Side-chain recognition between a nanobody and a DUF4298 protein

The target was a DUF4298 domain-containing protein from a Methanophagales archaeon: MAVDYANALMEYIKSEKDAKRLRVIELGVRKMLEHELIEIEEKCEKYKKSEERFISKYNMDFNEFERGFKEGEFPEDSDMDYVEWYAMHDAYDYWKKKYAILEGVLR

The starting nanobody, numbered sequentially along its chain, was: QVQLVESGGGLVQAGDSLRLSCAASGRDDRLIFMGWFRQAPGKERERVASIYNIGGLTDYADSVKGRFTISRDNAKRTLYLQMNTLKPEDTAVYYCAALSDDAPFYWGQGTQVTVSS

The predicted pose of the binder on its target:
Amino acid sequence: MAVDYANALMEYIKSEKDAKRLRVIELGVRKMLEHELIEIEEKCEKYKKSEERFISKYNMDFNEFERGFKEGEFPEDSDMDYVEWYAMHDAYDYWKKKYAILEGVLR
Amino acid sequence: QVQLVESGGGLVQAGDSLRLSCAASGRDDRLIFMGWFRQAPGKERERVASIYNIGGLTDYADSVKGRFTISRDNAKRTLYLQMNTLKPEDTAVYYCAALSDDAPFYWGQGTQVTVSS
């Protein structure tokens, strides 16, 4: 991108002395972050739902499945399920952490 | 759609090294996994090495841990598998694979690796 808008916004905020203008900017930024929180929540729900398919198939959570998988307790063709479930579980954990961080910022 | 093309397979001696490459083309902005699987004659396809894109984690099958290294060059859109200290048991067709969050696995055509004793 030719312009970094995040950097430009920070420079503008540093230069602005009018508390009324700064409050308007603050409310705008808060609204954008609230929208981002909704987007992140949707990602969490998506990946959690994707994991539920595997929880139902194996009647266990991922940690239980991973332990049994590593010990050879499942059929040889479960490698595909392991990779897919791991990917969904990893994605869920990542977005759940981001949700917590952003929610904390917004209080 | 993602297309995957493997290269770098061949016939080598036990103890040798080999590097596999997987060129990715098409739209891949939603990939949550890239990795390598292999299939020996008469066996099921098994995972070899994985990159889980969202969390940035890597994982390996126990049989290759310490010998194989997966890596990705995002600028070249290429996935690598560095295979060191090759054994006859590593003989298989190696497949590059990718997974998006809303589609089935994408597969390459496979590249043969043969390790003679």

All structures and binding effects described here were computed rather than measured, and they may be mistaken.

The first design made the substitutions D59N, D101A and F105A in the nanobody. Asp59 and Asp101 had formed salt bridges with target Lys70 and Lys46, respectively, and Phe105 had rested on target Met80, Val83 and Glu84. The design ranked far below its parent, and no reliable complex was predicted. Losing charge pairing and aromatic packing together was probably too costly, although the effects could not be separated.

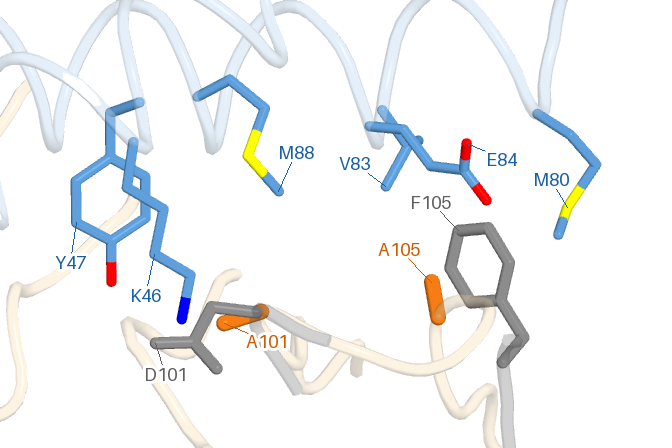
D101A and F105A near target Lys46, Tyr47, Met80 and Val83, with old side chains gray, new ones orange and target residues blue. In every panel, a dashed line is a polar contact in that particular model; the text counts only contacts that most of the models share.

The second design introduced I54Y, G55S and D101E. On the target, Ile54 had touched Ala91 and Tyr94, Gly55 had made a backbone hydrogen bond with Asp90, and Asp101 had engaged Lys46 and Tyr47. The calculation favored this combination, which became the parent. Tyr54 reached farther, packing against and hydrogen-bonding to target Asp90 and Trp95, while Ser55 added a side-chain hydrogen bond to Asp90. The longer Glu101 paired with target Lys43 as well as Lys46, and binder Asp102 also bridged to Lys46. Any of these additions could have contributed.

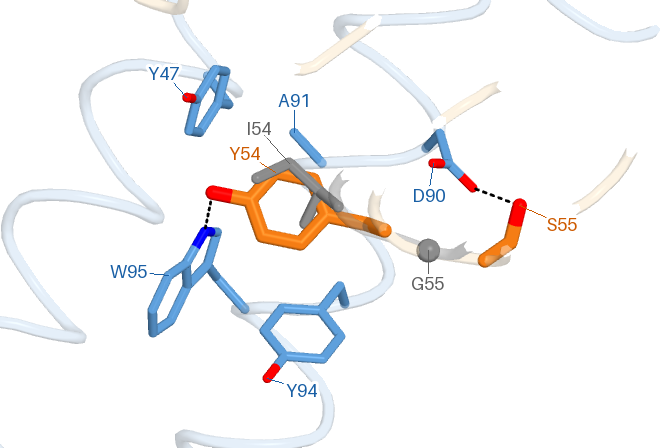
I54Y and G55S beside target Asp90, Ala91, Tyr94 and Trp95.

Next came F33V, Y52G and D102R. Phe33 had touched target Val83, Tyr52 had lain across target Val83, Tyr86, Ala87 and Asp90, and Asp102 had paired with target Lys46. This design came out behind in the prediction. Val33 still met the target helix, but Gly52 hardly reached it and Arg102 found no lasting partner. Both the missing ring and the reversed charge near a lysine were plausible causes.

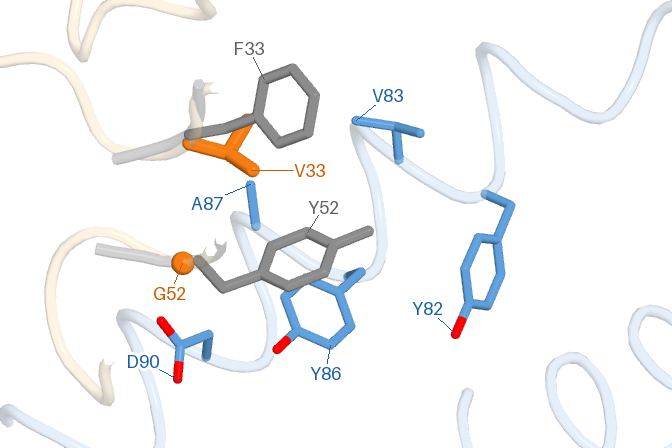
Y52G and F33V opposite target Val83, Tyr86, Ala87 and Asp90.

The fourth design combined I32N, L99Y and D102L. Ile32 had packed against target Ala87 and Met88 and Leu99 against target Glu84, with Asp102 holding its salt bridge. It ranked lower than the parent. Asn32 traded packing for a hydrogen bond to target Tyr47, Tyr99 only grazed the surface, and Leu102 made no stable contact. The new bond apparently did not repay the lost packing and charge pairing.

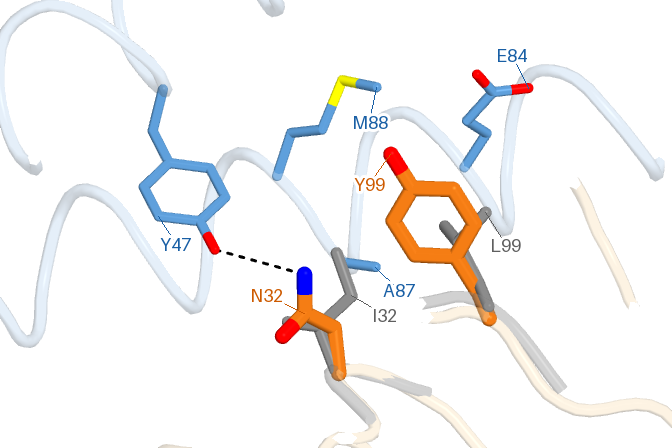
I32N and L99Y with target Tyr47, Glu84, Ala87 and Met88.

F33I, Y54W and L99M altered the residues that met target Val83, the patch from Asp90 to Trp95, and Glu84, respectively. The calculation strongly disfavored the result. Ile33 and Met99 widened their contacts, but Trp54 lacked the tyrosine's hydrogen bond to target Trp95, and binder Tyr52 lost touch with Val83. The bulkier indole may have fitted poorly, though the contacts only partly explained so large a drop.

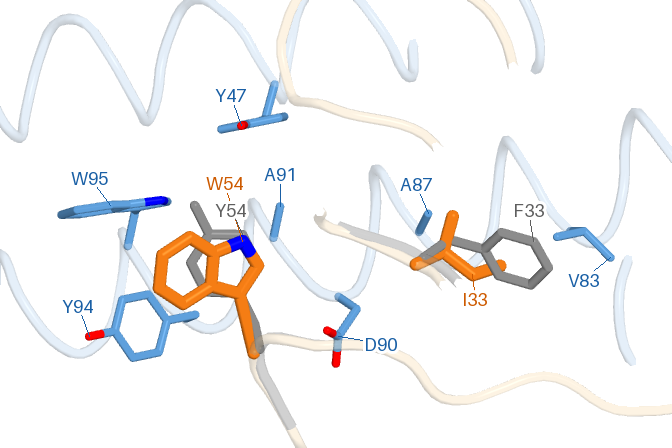
Y54W and F33I near target Val83, Ala87, Tyr94 and Trp95.

The sixth design carried Y52V and L99I, replacing the ring that spanned target Val83 to Asp90 and the leucine against target Glu84. It fell behind the parent in the prediction. Ile99 preserved the leucine's contact, whereas Val52 kept target Tyr86 and Asp90 but gave up Val83 and Ala87. Valine was probably too short to cover successive turns of the helix.

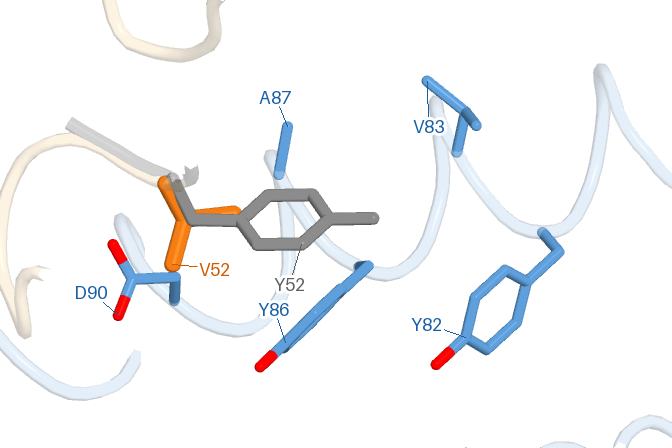
Y52V opposite target Val83, Tyr86, Ala87 and Asp90.

S50R and Y54V followed. Binder Ser50 had only brushed target Val83, while Tyr54 had been bonded to target Asp90 and Trp95. The pair ranked much lower. Val54 retained only target Ala91 and Tyr94. Arg50 packed against Val83, but in the binder's framework Phe37 lost that residue and Arg47 lost target Asp79. Crowding by the new arginine may have compounded the loss of the tyrosine.

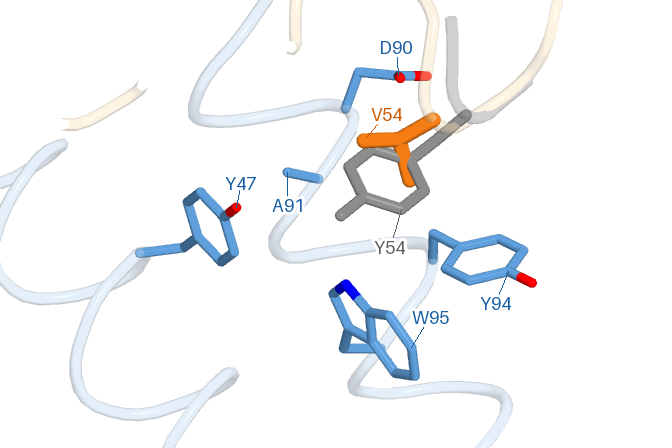
Y54V beside target Asp90, Ala91, Tyr94 and Trp95.

In the eighth design, Y52H and Y54I replaced the tyrosines that together covered the target helix from Val83 to Trp95. The prediction put it far behind, with no trustworthy placement of the nanobody. New contacts therefore could not be assigned, but the result suggested that these tyrosines jointly anchored their loop, CDR2.

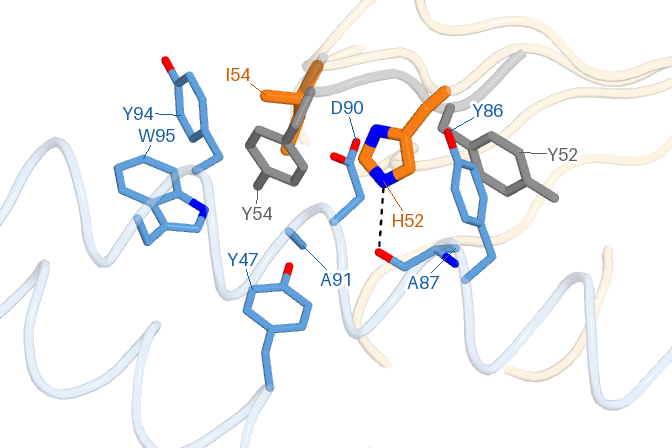
Y52H and Y54I with target Tyr86, Asp90, Tyr94 and Trp95.

Y52L and S55H changed the ring lying over target Val83 and Tyr86 and the serine bonded to target Asp90. This design was disfavored by the calculation. Leu52 no longer reached Val83. His55 kept a hydrogen bond to Asp90 and touched target Asp93 and Tyr94, but the backbone bond disappeared, as did some contacts of binder Phe37 and Arg47. The extra reach may have come at the expense of the nanobody's overall seating.

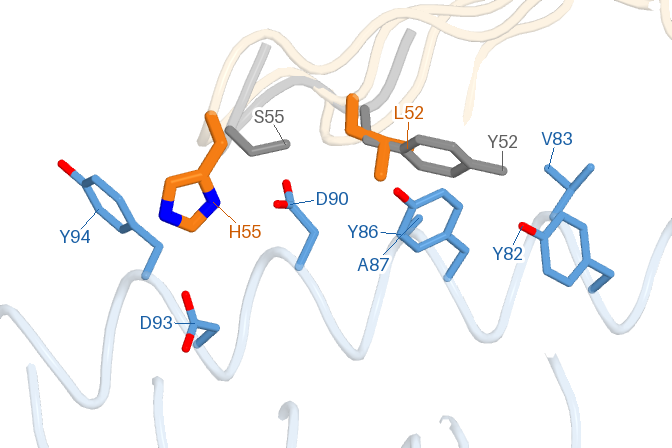
Y52L and S55H near target Val83, Tyr86, Asp90, Asp93 and Tyr94.

The tenth design introduced F33A and L57I. Phe33 had packed against target Val83, and Leu57 had just skimmed target Tyr86. It ranked higher and became the parent. Neither new side chain made more than a glancing contact, but binder Phe37 now met target Asp79, binder Ser50 settled on Val83, and binder Asp59 hydrogen-bonded to target Tyr82. Removing a bulky ring may have let the neighboring surface fit more closely, although neither substitution was tested alone.

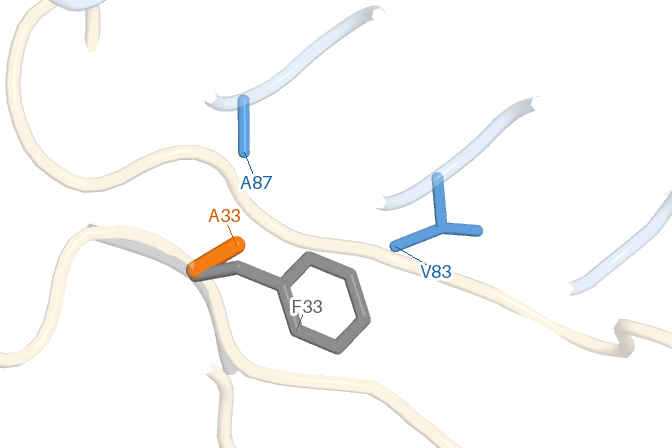
F33A opposite target Val83 and Ala87.

R30Y, L99I and F105L were then made together. Arg30 had sat near the like-charged target Lys43, Leu99 on target Glu84, and Phe105 on target Met80, Val83 and Glu84. The ranking scarcely moved, and the parent was kept. Tyr30 had no steady partner, Leu105 held only Met80, and Ile99 extended to Val83. Reduced repulsion and the isoleucine's added contact may have offset the smaller side chain at 105.

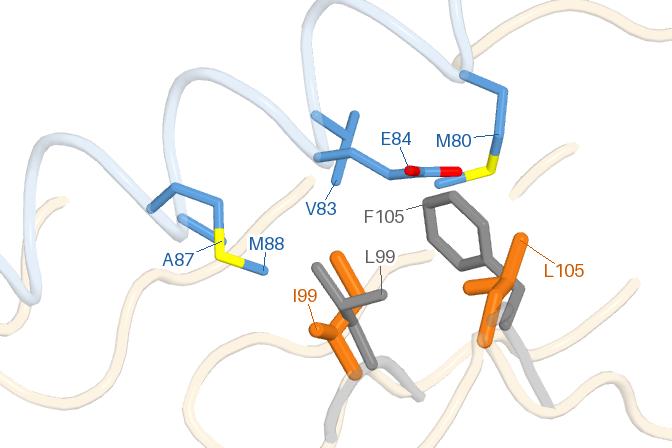
L99I and F105L against target Met80, Val83 and Glu84.

The twelfth design paired Y54V with the reversion I57L. Tyr54 had hydrogen-bonded to target Asp90 and Trp95, while Ile57 had lightly touched target Tyr86. It came out behind in the prediction. Leu57 remained marginal, and Val54 again held only target Ala91 and Tyr94. The lost reach and hydrogen bonding at 54 were the likelier cause.

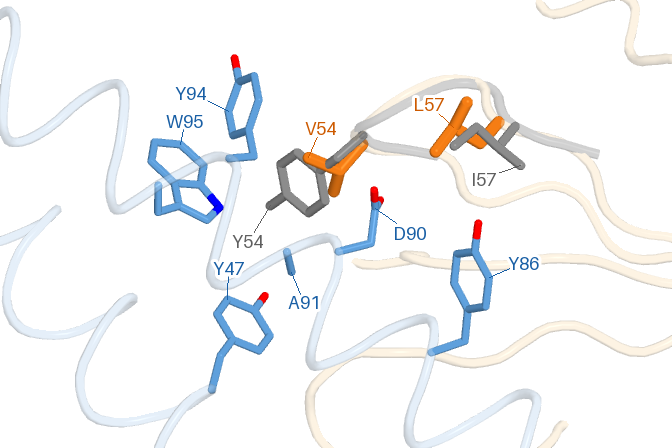
Y54V and I57L with target Tyr86, Asp90, Tyr94 and Trp95.

Y52L, S55P and D102E acted on the ring spanning target Val83 to Asp90, the serine bonded to Asp90, and the partner of target Lys46. The design ranked far lower. Glu102 kept the salt bridge, but Leu52 lost Val83, Pro55 made no hydrogen bond, and binder Tyr54 lost its bond to target Trp95. Proline has neither a backbone NH nor a hydroxyl to offer a carboxylate, and it may also have distorted the loop.

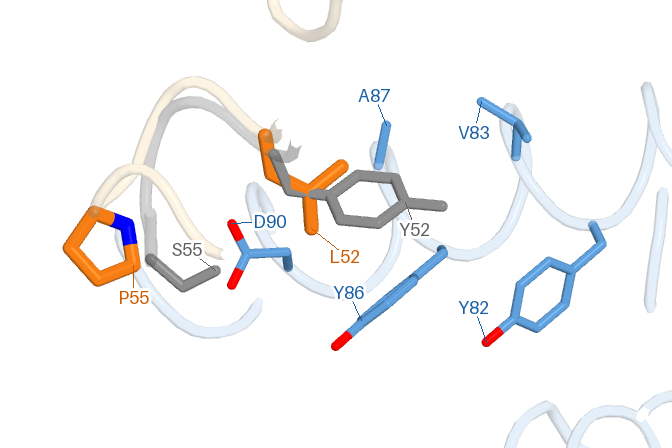
Y52L and S55P beside target Val83, Tyr86, Ala87 and Asp90.

The fourteenth design contained I32V and M34Q. Ile32 had touched target Tyr47, Ala87 and Met88, whereas Met34 had no consistent contact. The calculation placed it about level with the parent, which was retained. Val32 kept Tyr47 and Ala87, and Gln34 stayed out of the interface. A slightly smaller hydrophobic residue at 32 seemed sufficient.

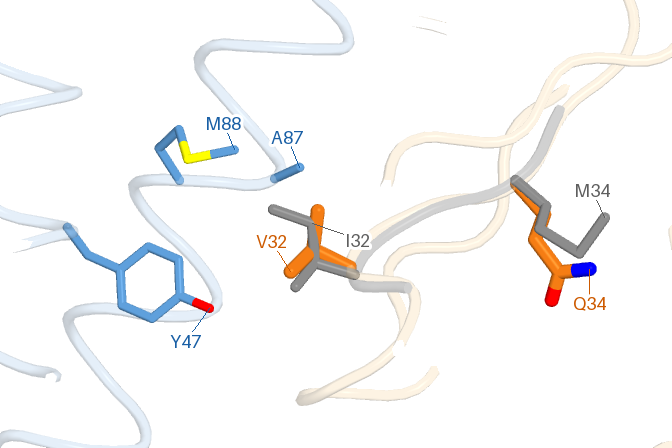
I32V and M34Q shown with target Tyr47, Ala87 and Met88.

Y52K, L99F and E101K replaced the ring on the target helix, the leucine against target Glu84, and the glutamate paired with target Lys43 and Lys46. This set was heavily disfavored by the calculation, and no dependable binding arrangement emerged. Lys101 would be expected to repel those lysines, and Lys52 offered no flat packing face, but the share of each substitution was unknown.

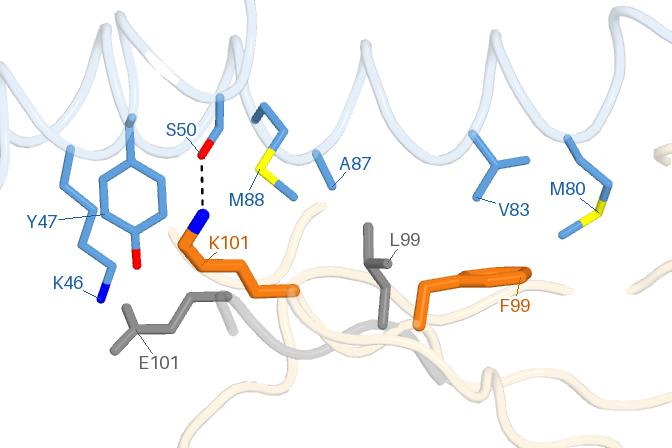
E101K and L99F with target Lys46, Tyr47, Val83 and Met88.

The sixteenth design brought together I32S, Y54Q and F105M. On the target, Ile32 had covered Tyr47, Ala87 and Met88, Tyr54 had reached Trp95, and Phe105 had lain over Met80, Val83 and Glu84. It came out far behind in the prediction. Ser32 made only faint contact, Gln54 kept the backbone bond to target Asp90 but missed Trp95, and Met105 let go of Met80. Thinner hydrophobic packing across these sites probably added up.

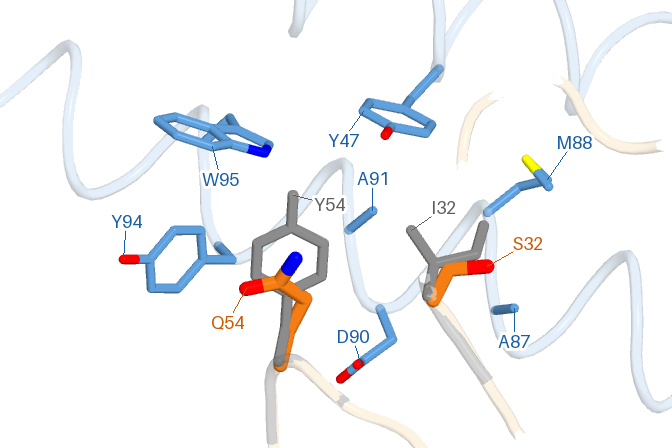
Y54Q and I32S near target Ala87, Met88, Asp90 and Trp95.

R30I and A103G changed the arginine near target Lys43 and an alanine with no regular target contact. The design ranked alongside the parent and was not carried forward. Neither new residue engaged the target. As with R30Y, removing the positive charge brought no evident gain, suggesting that the repulsion was minor.

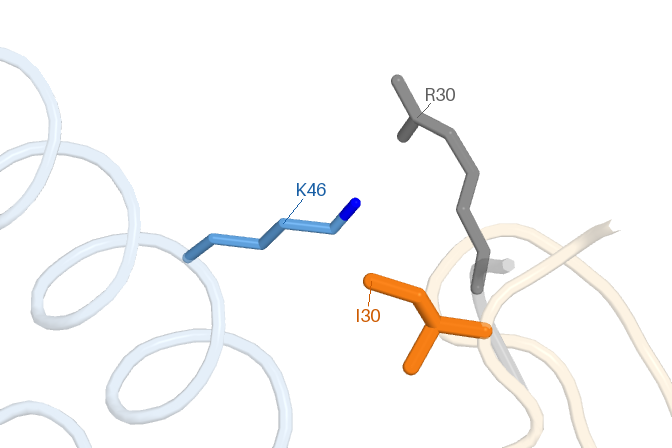
R30I shown with target Lys46.

The eighteenth design combined I32V with S100D. Ile32 had packed against target Tyr47, Ala87 and Met88, and Ser100 had merely brushed Met88. The calculation showed no clear preference, so the parent stood. Val32 again gave up Met88, and Asp100 remained at its fringe, implying that close contact with this methionine was dispensable.

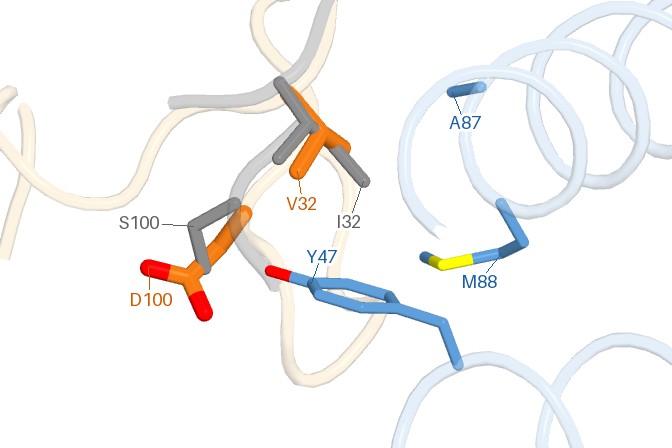
I32V and S100D beside target Tyr47, Ala87 and Met88.

The best-ranked design overall was the tenth, which came out ahead of the starting nanobody in the prediction and had a confidently modelled interface. It carried F33A, I54Y, G55S, L57I and D101E: QVQLVESGGGLVQAGDSLRLSCAASGRDDRLIAMGWFRQAPGKERERVASIYNYSGITDYADSVKGRFTISRDNAKRTLYLQMNTLKPEDTAVYYCAALSEDAPFYWGQGTQVTVSS

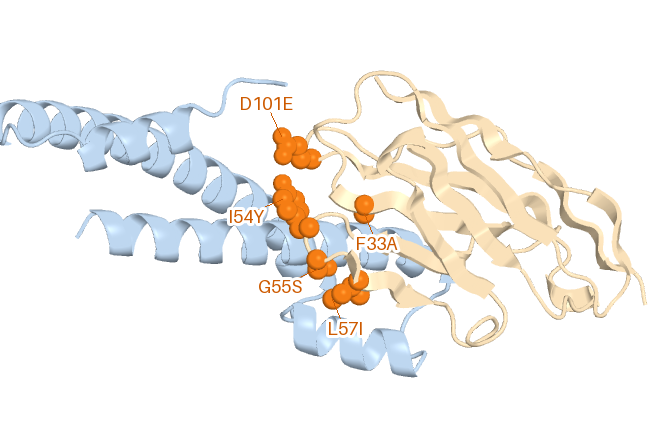
The final complex, with the target pale blue, the nanobody pale orange and the side chains that differ from the start as orange spheres.

Against this target, the predictions favored a binder with tyrosines at 52 and 54, the first lying along target Val83 to Asp90 and the second reaching and hydrogen-bonding to target Trp95. Every design that replaced either tyrosine ranked lower, though always with other substitutions present. They also favored a small hydrogen-bond donor at 55 facing target Asp90, and acidic residues at 59, 101 and 102 facing target Lys70, Lys43 and Lys46. Hydrophobic residues at 32, 99 and 105 completed the modelled interface and tolerated some conservative changes, while binder Phe37, Arg47 and Trp107 packed around target Met80 and Val83. Alanine at 33 was favored together with isoleucine at 57. The changes to avoid, judging from the disfavored combinations, were loss of either tyrosine, proline at 55, a bulky residue at 50, polar residues at 32 and positive charge at 101 or 102.